Target, a YbaK/aminoacyl-tRNA synthetase-associated domain-containing protein from Gammaproteobacteria: MSLHARNLALLEEHAIAYREVSHEAVLDYPTAHVVRQRFGLRGVESKSLFLRLKDGTYAMLVTLEGARADWSQLKALLGTRPSVASDEELVRLTGCVPQCACPLGHAEDIVLLVDEAIFRHDYLIYSPGPPERTLEVATADLARLLPQLPNRVLHYRSG

Starting minibinder, 63 residues: VNRPEEDFRISVVRQELLPDARRWAAEVADRARREGKEVRVEEFLQPSLAGGAPPLIVVRITI

Folding the sequences together gives this model.
């Protein structure tokens, strides 16, 4: 099952309604904003950063467009300071496209760090894998989904 | 240069969400038509990708 199919199945399994749009490849925020406006999407743009830990494990930081990573907090949450995983690691381990990291649908051994700031907004916009697809999902539904994931989920706060 | 077809879909798991899906689809279709684009709007049942889940009601706009 592709990363895209896993993302849709995850939402459908939990009875979560979603909006999906098809478009040209989105690999930067200016293009994402054009798509958002074109389709009347209401959500805030997500940012996902794939991280490598020294012990050979991985984490996905899920935060908002424009947020900068708080490396001290990441160290405290993970127990060691992570580095940004390479594009090769991202593709091989998650099936994401470089510059288009997907926040969900990952193997259970990938830790999720989810920014609490996301839940101050009503909807989140994110990639389900393909750069030509965009999802919009209610953050209330995501809040109910996260505890049901097999992944370890840690709560992160951008600032 | 060829452009891929653009579409927009809402997968609706519950009947009560269908009016919202239709309203949003109508808004997207109206905007595209005012720009002179051909628009197709469809509603259909689709098997869920989640095994054992009920079928989805899908509203799809193709531009």

The site ran from a target helix carrying Leu8, Ala9, Glu12 and Glu13, through a loop at Ala15 to Ala17, into a strand from Tyr18 to Ser22. Another helix contributed Gln37, Arg38 and Phe39. All structures and outcomes here were computed, not measured in an experiment.

## Candidate 1: L49V

With L49V, predicted affinity for the target stayed about the same. In this binder loop, valine kept the backbone hydrogen bond to target Glu12 and the contact with Ala9, while trading Leu8 for packing against Glu12. The starting design remained the baseline.

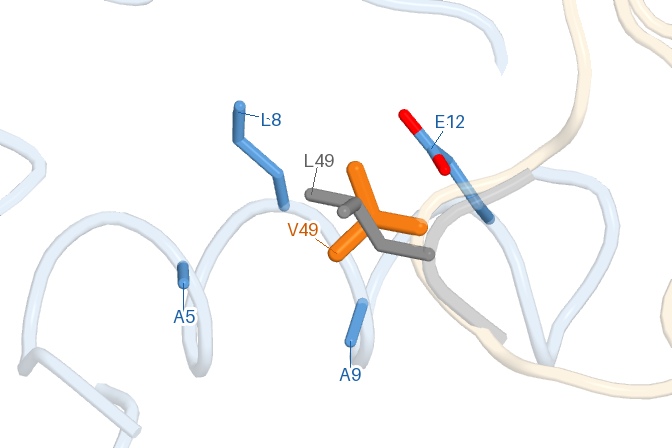
L49V beside target Ala5, Leu8, Ala9 and Glu12, with the old side chain gray, the new one orange and target residues blue. Each close-up shows one of several predicted models, with close polar atoms joined by dashes; the text counts only contacts that most of the models share.

## Candidate 2: S11P

Adding S11P made predicted binding much tighter. Serine, in the binder's first strand, had only grazed target Tyr18, whereas proline rested against it, plausibly because its nonpolar ring suited the aromatic surface. Binder Phe8 and Val13 also gained contacts with target Arg19 and Ile16, respectively. S11P entered the baseline.

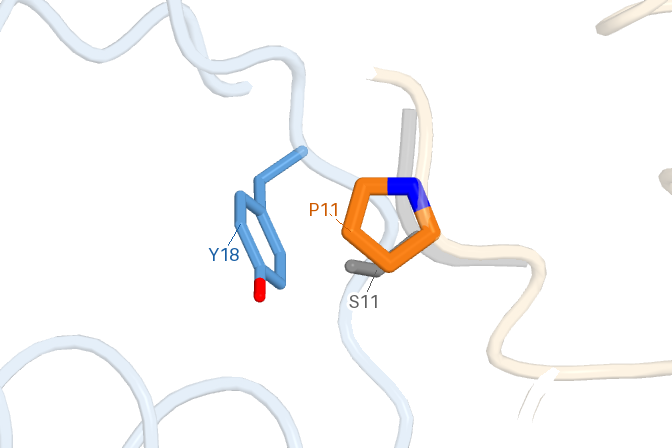
S11P beside target Tyr18.

## Candidate 3: A50L

The model suggested that A50L left affinity lower than before. Both side chains lay against target Glu12 and Glu13, so the contacts did not explain the loss. A bulky hydrophobic group may have suited this acidic patch poorly, and the binder loop kept alanine.

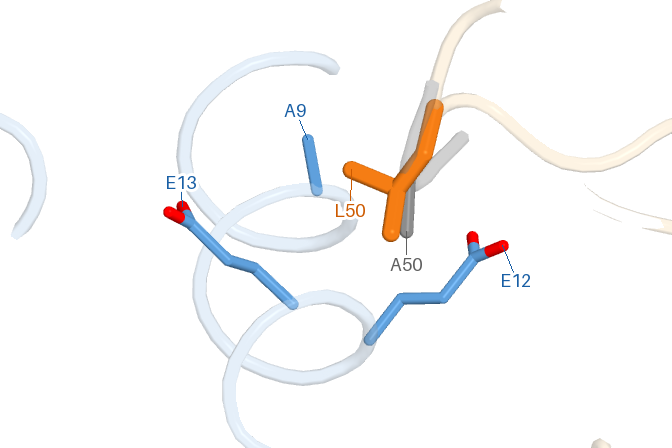
A50L beside target Ala9, Glu12 and Glu13.

## Candidate 4: R9Q

The R9Q replacement reduced predicted affinity and was dropped. The backbone hydrogen bond between this strand position and target Glu20 survived. Losing a positive charge near that glutamate may have mattered, although no contact change showed it.

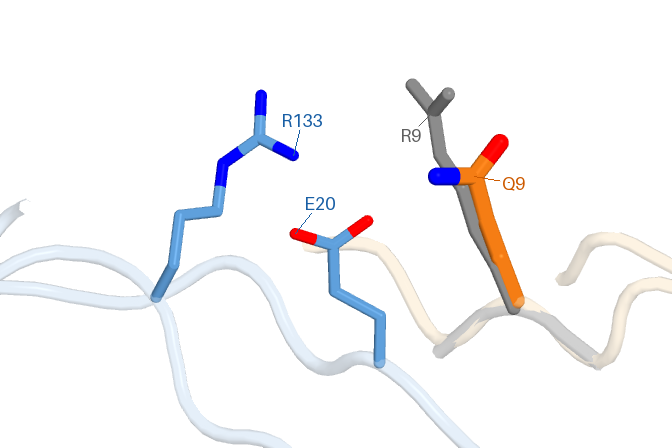
R9Q with target Glu20 and Arg133.

## Candidate 5: E6A

With E6A, computed affinity fell sharply. Alanine still touched target Phe39 from the binder's first strand, but the salt bridge to target Arg38 was gone. That loss apparently outweighed any relief of repulsion from target Glu24, and the baseline kept glutamate.

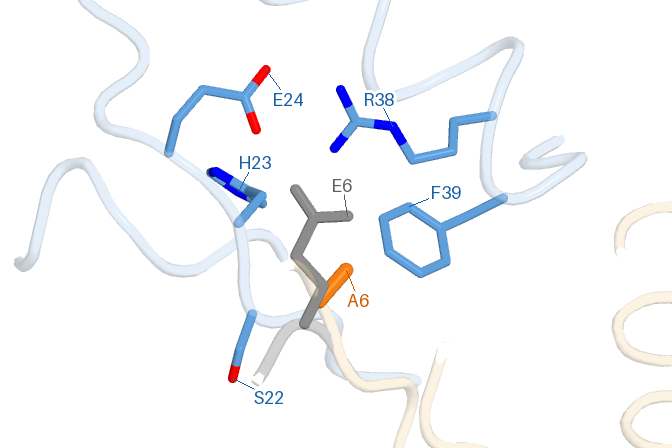
E6A among target Ser22, His23, Glu24, Arg38 and Phe39.

## Candidate 6: V13T

Introducing V13T made modelled binding much weaker. This loop valine had nestled against target Ala15, Ile16 and Ala17. Threonine hydrogen-bonded to the backbone of the latter two and reached target Glu12 and Tyr18, but perhaps this did not repay the cost of taking its hydroxyl out of water. Valine stayed.

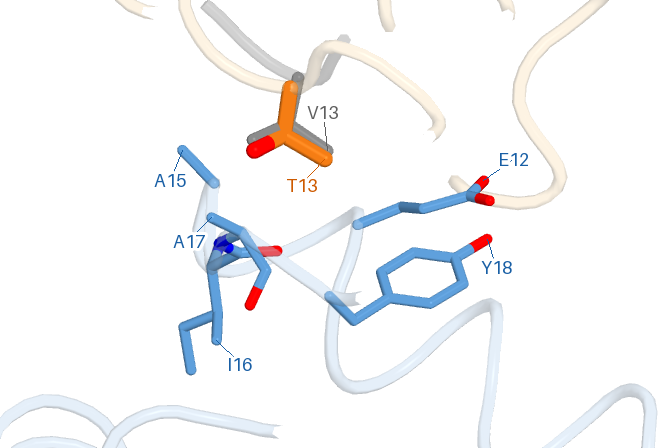
V13T with target Glu12 and Ala15 through Tyr18.

## Candidate 7: E5L and A50N

The model put affinity far below the baseline with E5L and A50N, and neither was kept. Binder Leu5, like the glutamate, only skimmed the target. Asn50 hydrogen-bonded to the backbone of target Ala9 but lost packing against target Glu12, which also lost its hydrogen bond from binder Ser48. The replacements' effects could not be separated.

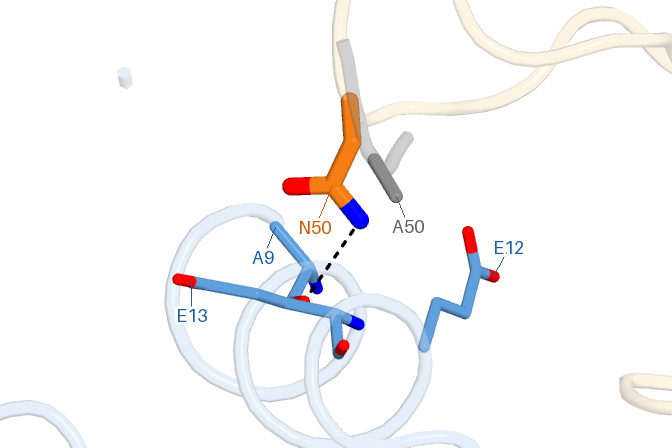
A50N beside target Ala9, Glu12 and Glu13.

## Candidate 8: D20E

The D20E replacement enhanced predicted affinity and joined the baseline. Aspartate on the binder helix had made no lasting target contact, while glutamate just reached target Arg42. The longer side chain may have improved charge attraction, though the contact was thin evidence.

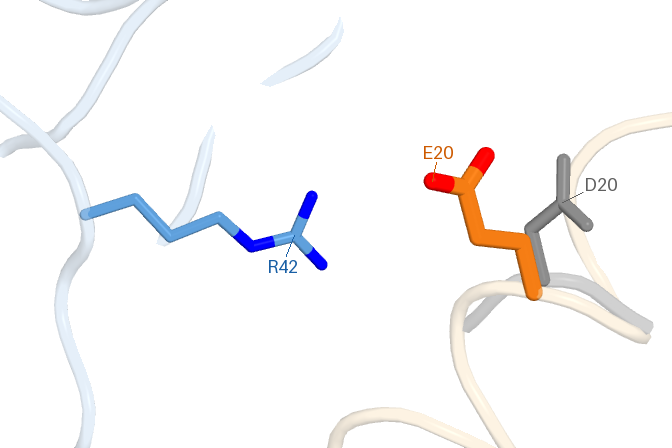
D20E near target Arg42.

## Candidate 9: W24K

With W24K, expected affinity dropped steeply. The helix tryptophan had lain against target Arg19 and Arg42; lysine found no stable partner, and the binder adopted a different pose. A broad aromatic face probably suited those arginines better than another positive charge. Tryptophan was retained.

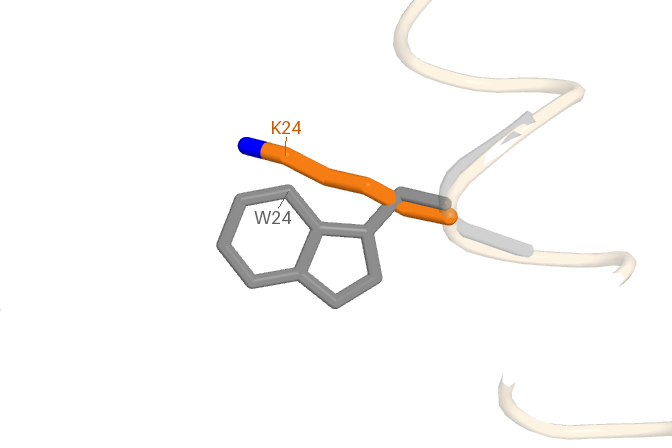
W24K, with the old binder laid onto the new pose and no target residue close enough to draw.

## Candidate 10: D7N

Adding D7N made predicted binding much weaker, and it was set aside. Backbone pairing with target Ser22 persisted, and binder Arg9 gained a salt bridge to target Glu20. However, binder Trp24 lost target Arg42 and binder Val28 lost target Phe39, suggesting a less well seated helix.

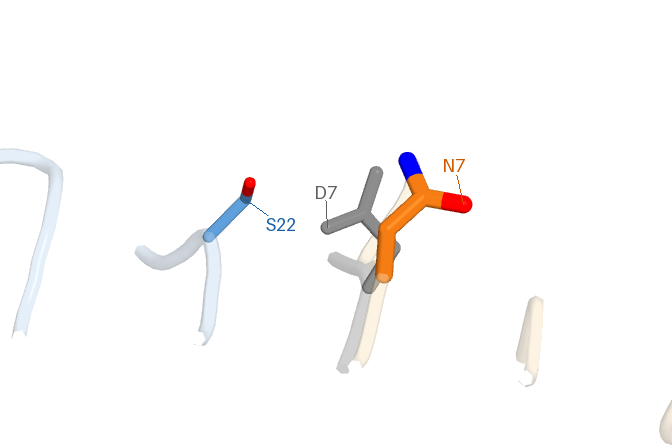
D7N beside target Ser22.

## Candidate 11: D7V

The model suggested that D7V left affinity higher than before. The pose shifted: position 7 now paired with the backbone of target Glu20, and binder Glu5 took over target Ser22. Binder Glu6 lost its salt bridge to target Arg38 and settled against Val21. Since asparagine had also removed the charge, the gain more likely reflected a nonpolar, strand-favoring side chain. D7V was carried forward.

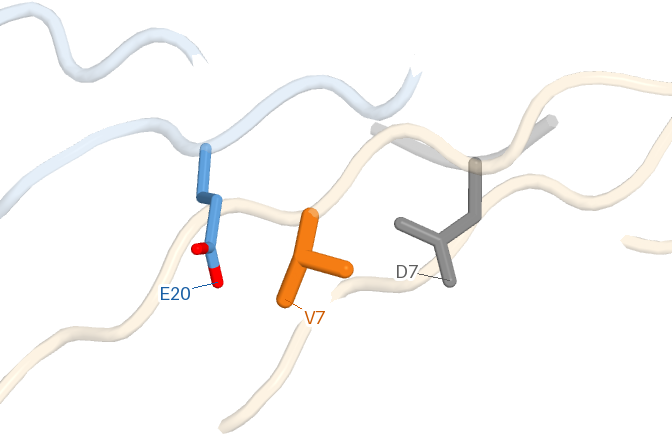
D7V beside target Glu20, with the old binder laid onto the new pose.

## Candidate 12: E5W and W24D

Together, E5W and W24D reduced computed affinity. Binder position 5 lost its backbone bond to target Ser22, while position 24 exchanged packing against target Arg19 for a salt bridge to Arg42. The pose shifted, returning binder Val7 to target Ser22. Neither replacement could be blamed alone, and both were dropped.

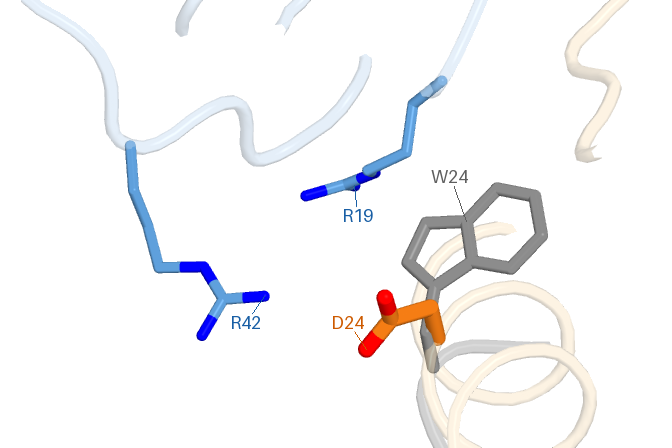
W24D with target Arg19 and Arg42.

## Candidate 13: W24Y

With W24Y, predicted affinity decreased greatly. Tyrosine still met target Arg19 and hydrogen-bonded to the backbone of Phe39, but the pose moved and binder Val7 slipped from target Glu20 back to Ser22. Aromatic character alone seemed insufficient, and the baseline kept the larger ring system.

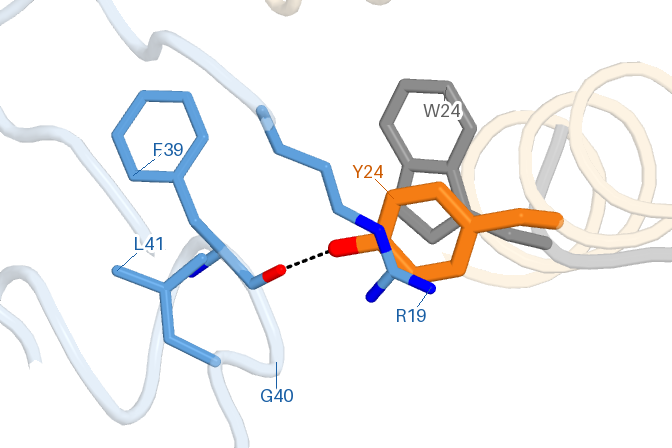
W24Y with target Arg19, Phe39, Gly40 and Leu41.

## Candidate 14: E5D

Introducing E5D made little difference to modelled binding, and it was not adopted. The shorter acid preserved the bond to target Ser22, presumably because that involved only backbone atoms. Binder Ser48 lost packing against target Glu12 without evident cost.

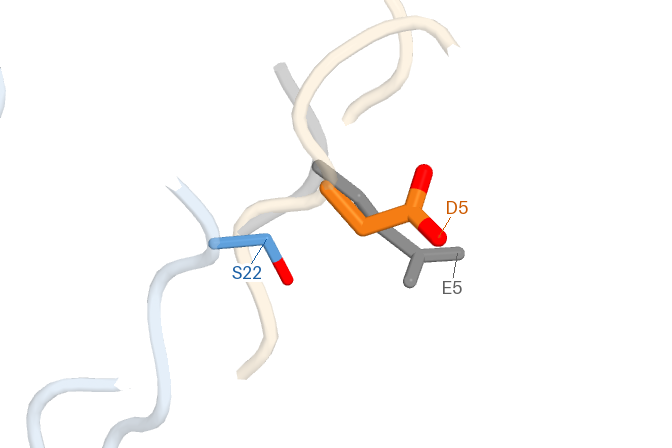
E5D beside target Ser22.

## Candidate 15: R9E

The model indicated that R9E left affinity far lower. In the baseline, binder Arg9 had paired with and leaned against target Tyr18 while forming a salt bridge to target Glu20. Glutamate put a like charge beside that acid, and repulsion probably contributed to the strand's return to its earlier pairing. Arginine stayed.

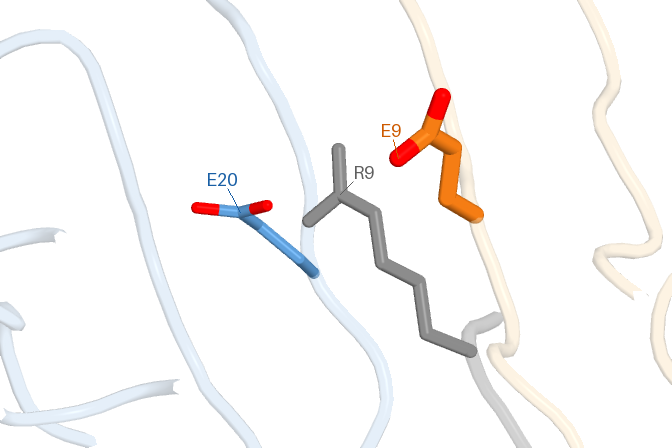
R9E beside target Glu20, with the old binder laid onto the new pose.

## Candidate 16: E6A and I10L

The E6A and I10L replacements together enhanced predicted affinity, and both entered the baseline. Binder Ala6 kept target Phe39 but gave up Val21, while Leu10, like isoleucine, only brushed target Ala17. Binder Glu20 gained a salt bridge to target Arg19, and binder Trp24 reached target Val21. Unlike in candidate 5, Glu6 had no salt bridge left to lose, which may explain the contrast, though neither replacement was isolated here.

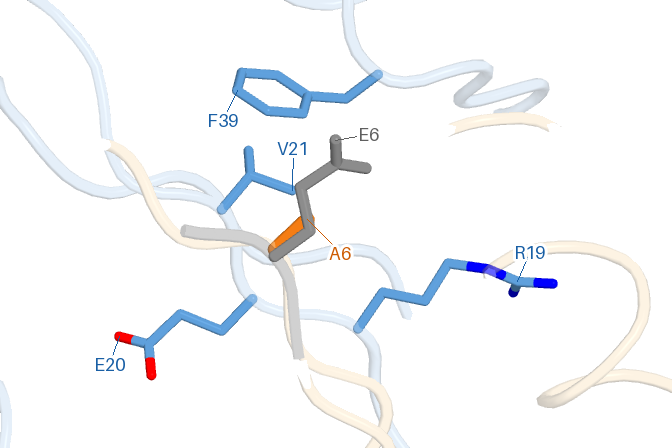
E6A with target Arg19, Glu20, Val21 and Phe39.

## Candidate 17: F8Y

With F8Y, expected affinity held roughly steady. Either ring lay against target Arg19, and the added hydroxyl found no hydrogen bond to the target. Binder Pro11 gained target Ile16 while binder Trp24 lost target Val21. Phenylalanine remained.

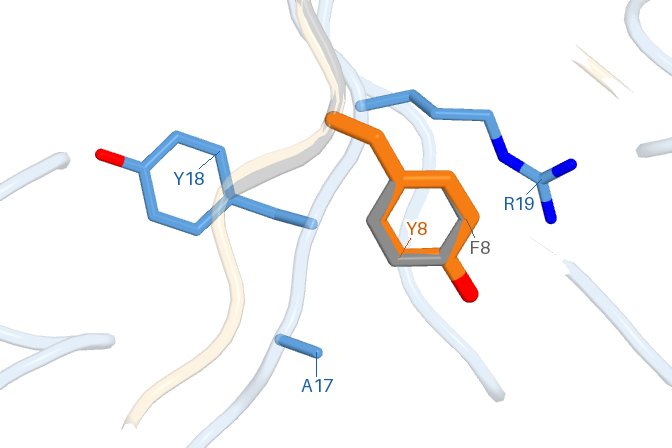
F8Y beside target Ala17, Tyr18 and Arg19.

## Candidate 18: V7L and R31H

Adding V7L and R31H left predicted binding about the same, so the baseline stood. Leucine preserved backbone pairing with target Glu20. On the binder helix, histidine lost arginine's hydrogen bond to the backbone of target Gln37 and only grazed Arg38. Both replacements may have been tolerated, or their effects may have cancelled.

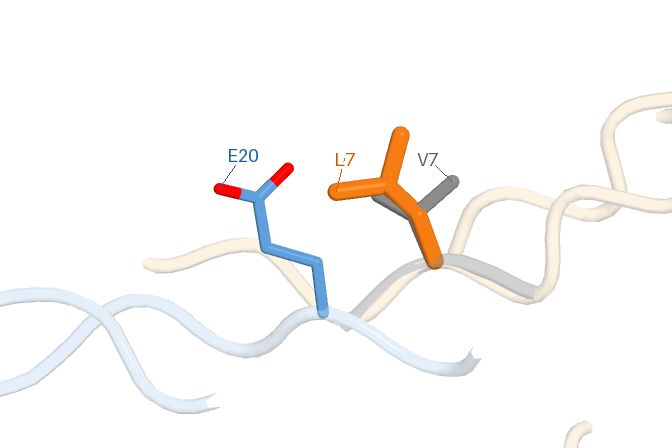
V7L beside target Glu20.

## The resulting design

The best design was candidate 16, which carried E6A, D7V, I10L, S11P and D20E: VNRPEAVFRLPVVRQELLPEARRWAAEVADRARREGKEVRVEEFLQPSLAGGAPPLIVVRITI

Its interface was modelled with confidence, and its predicted binding was far better than the starting design's.

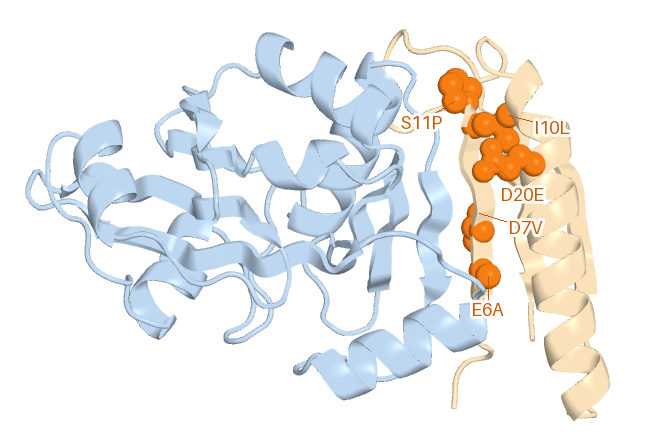
The final complex, with the target pale blue, the binder pale orange and side chains that differ from the start as orange spheres.

The predictions favored a binder strand whose positions 5, 7 and 9 paired with the backbone of target Ser22, Glu20 and Tyr18. Along it, they preferred a nonpolar residue at 7, arginine at 9 near target Glu20, and proline at 11. Either acid served at 5, and phenylalanine or tyrosine at 8. Alanine at 6 was favored only alongside Leu10, after the strand had shifted.

On the binder helix, the predictions favored tryptophan at 24 and glutamate at 20, both meeting target Arg19. In the loops, they favored valine at 13 and a small alanine at 50 against the target helix, with leucine or valine at 49. They argued against threonine at 13, leucine at 50, asparagine at 7, neutralizing or reversing the charge at 9, replacing Trp24, and removing binder Glu6 while it still bridged to target Arg38.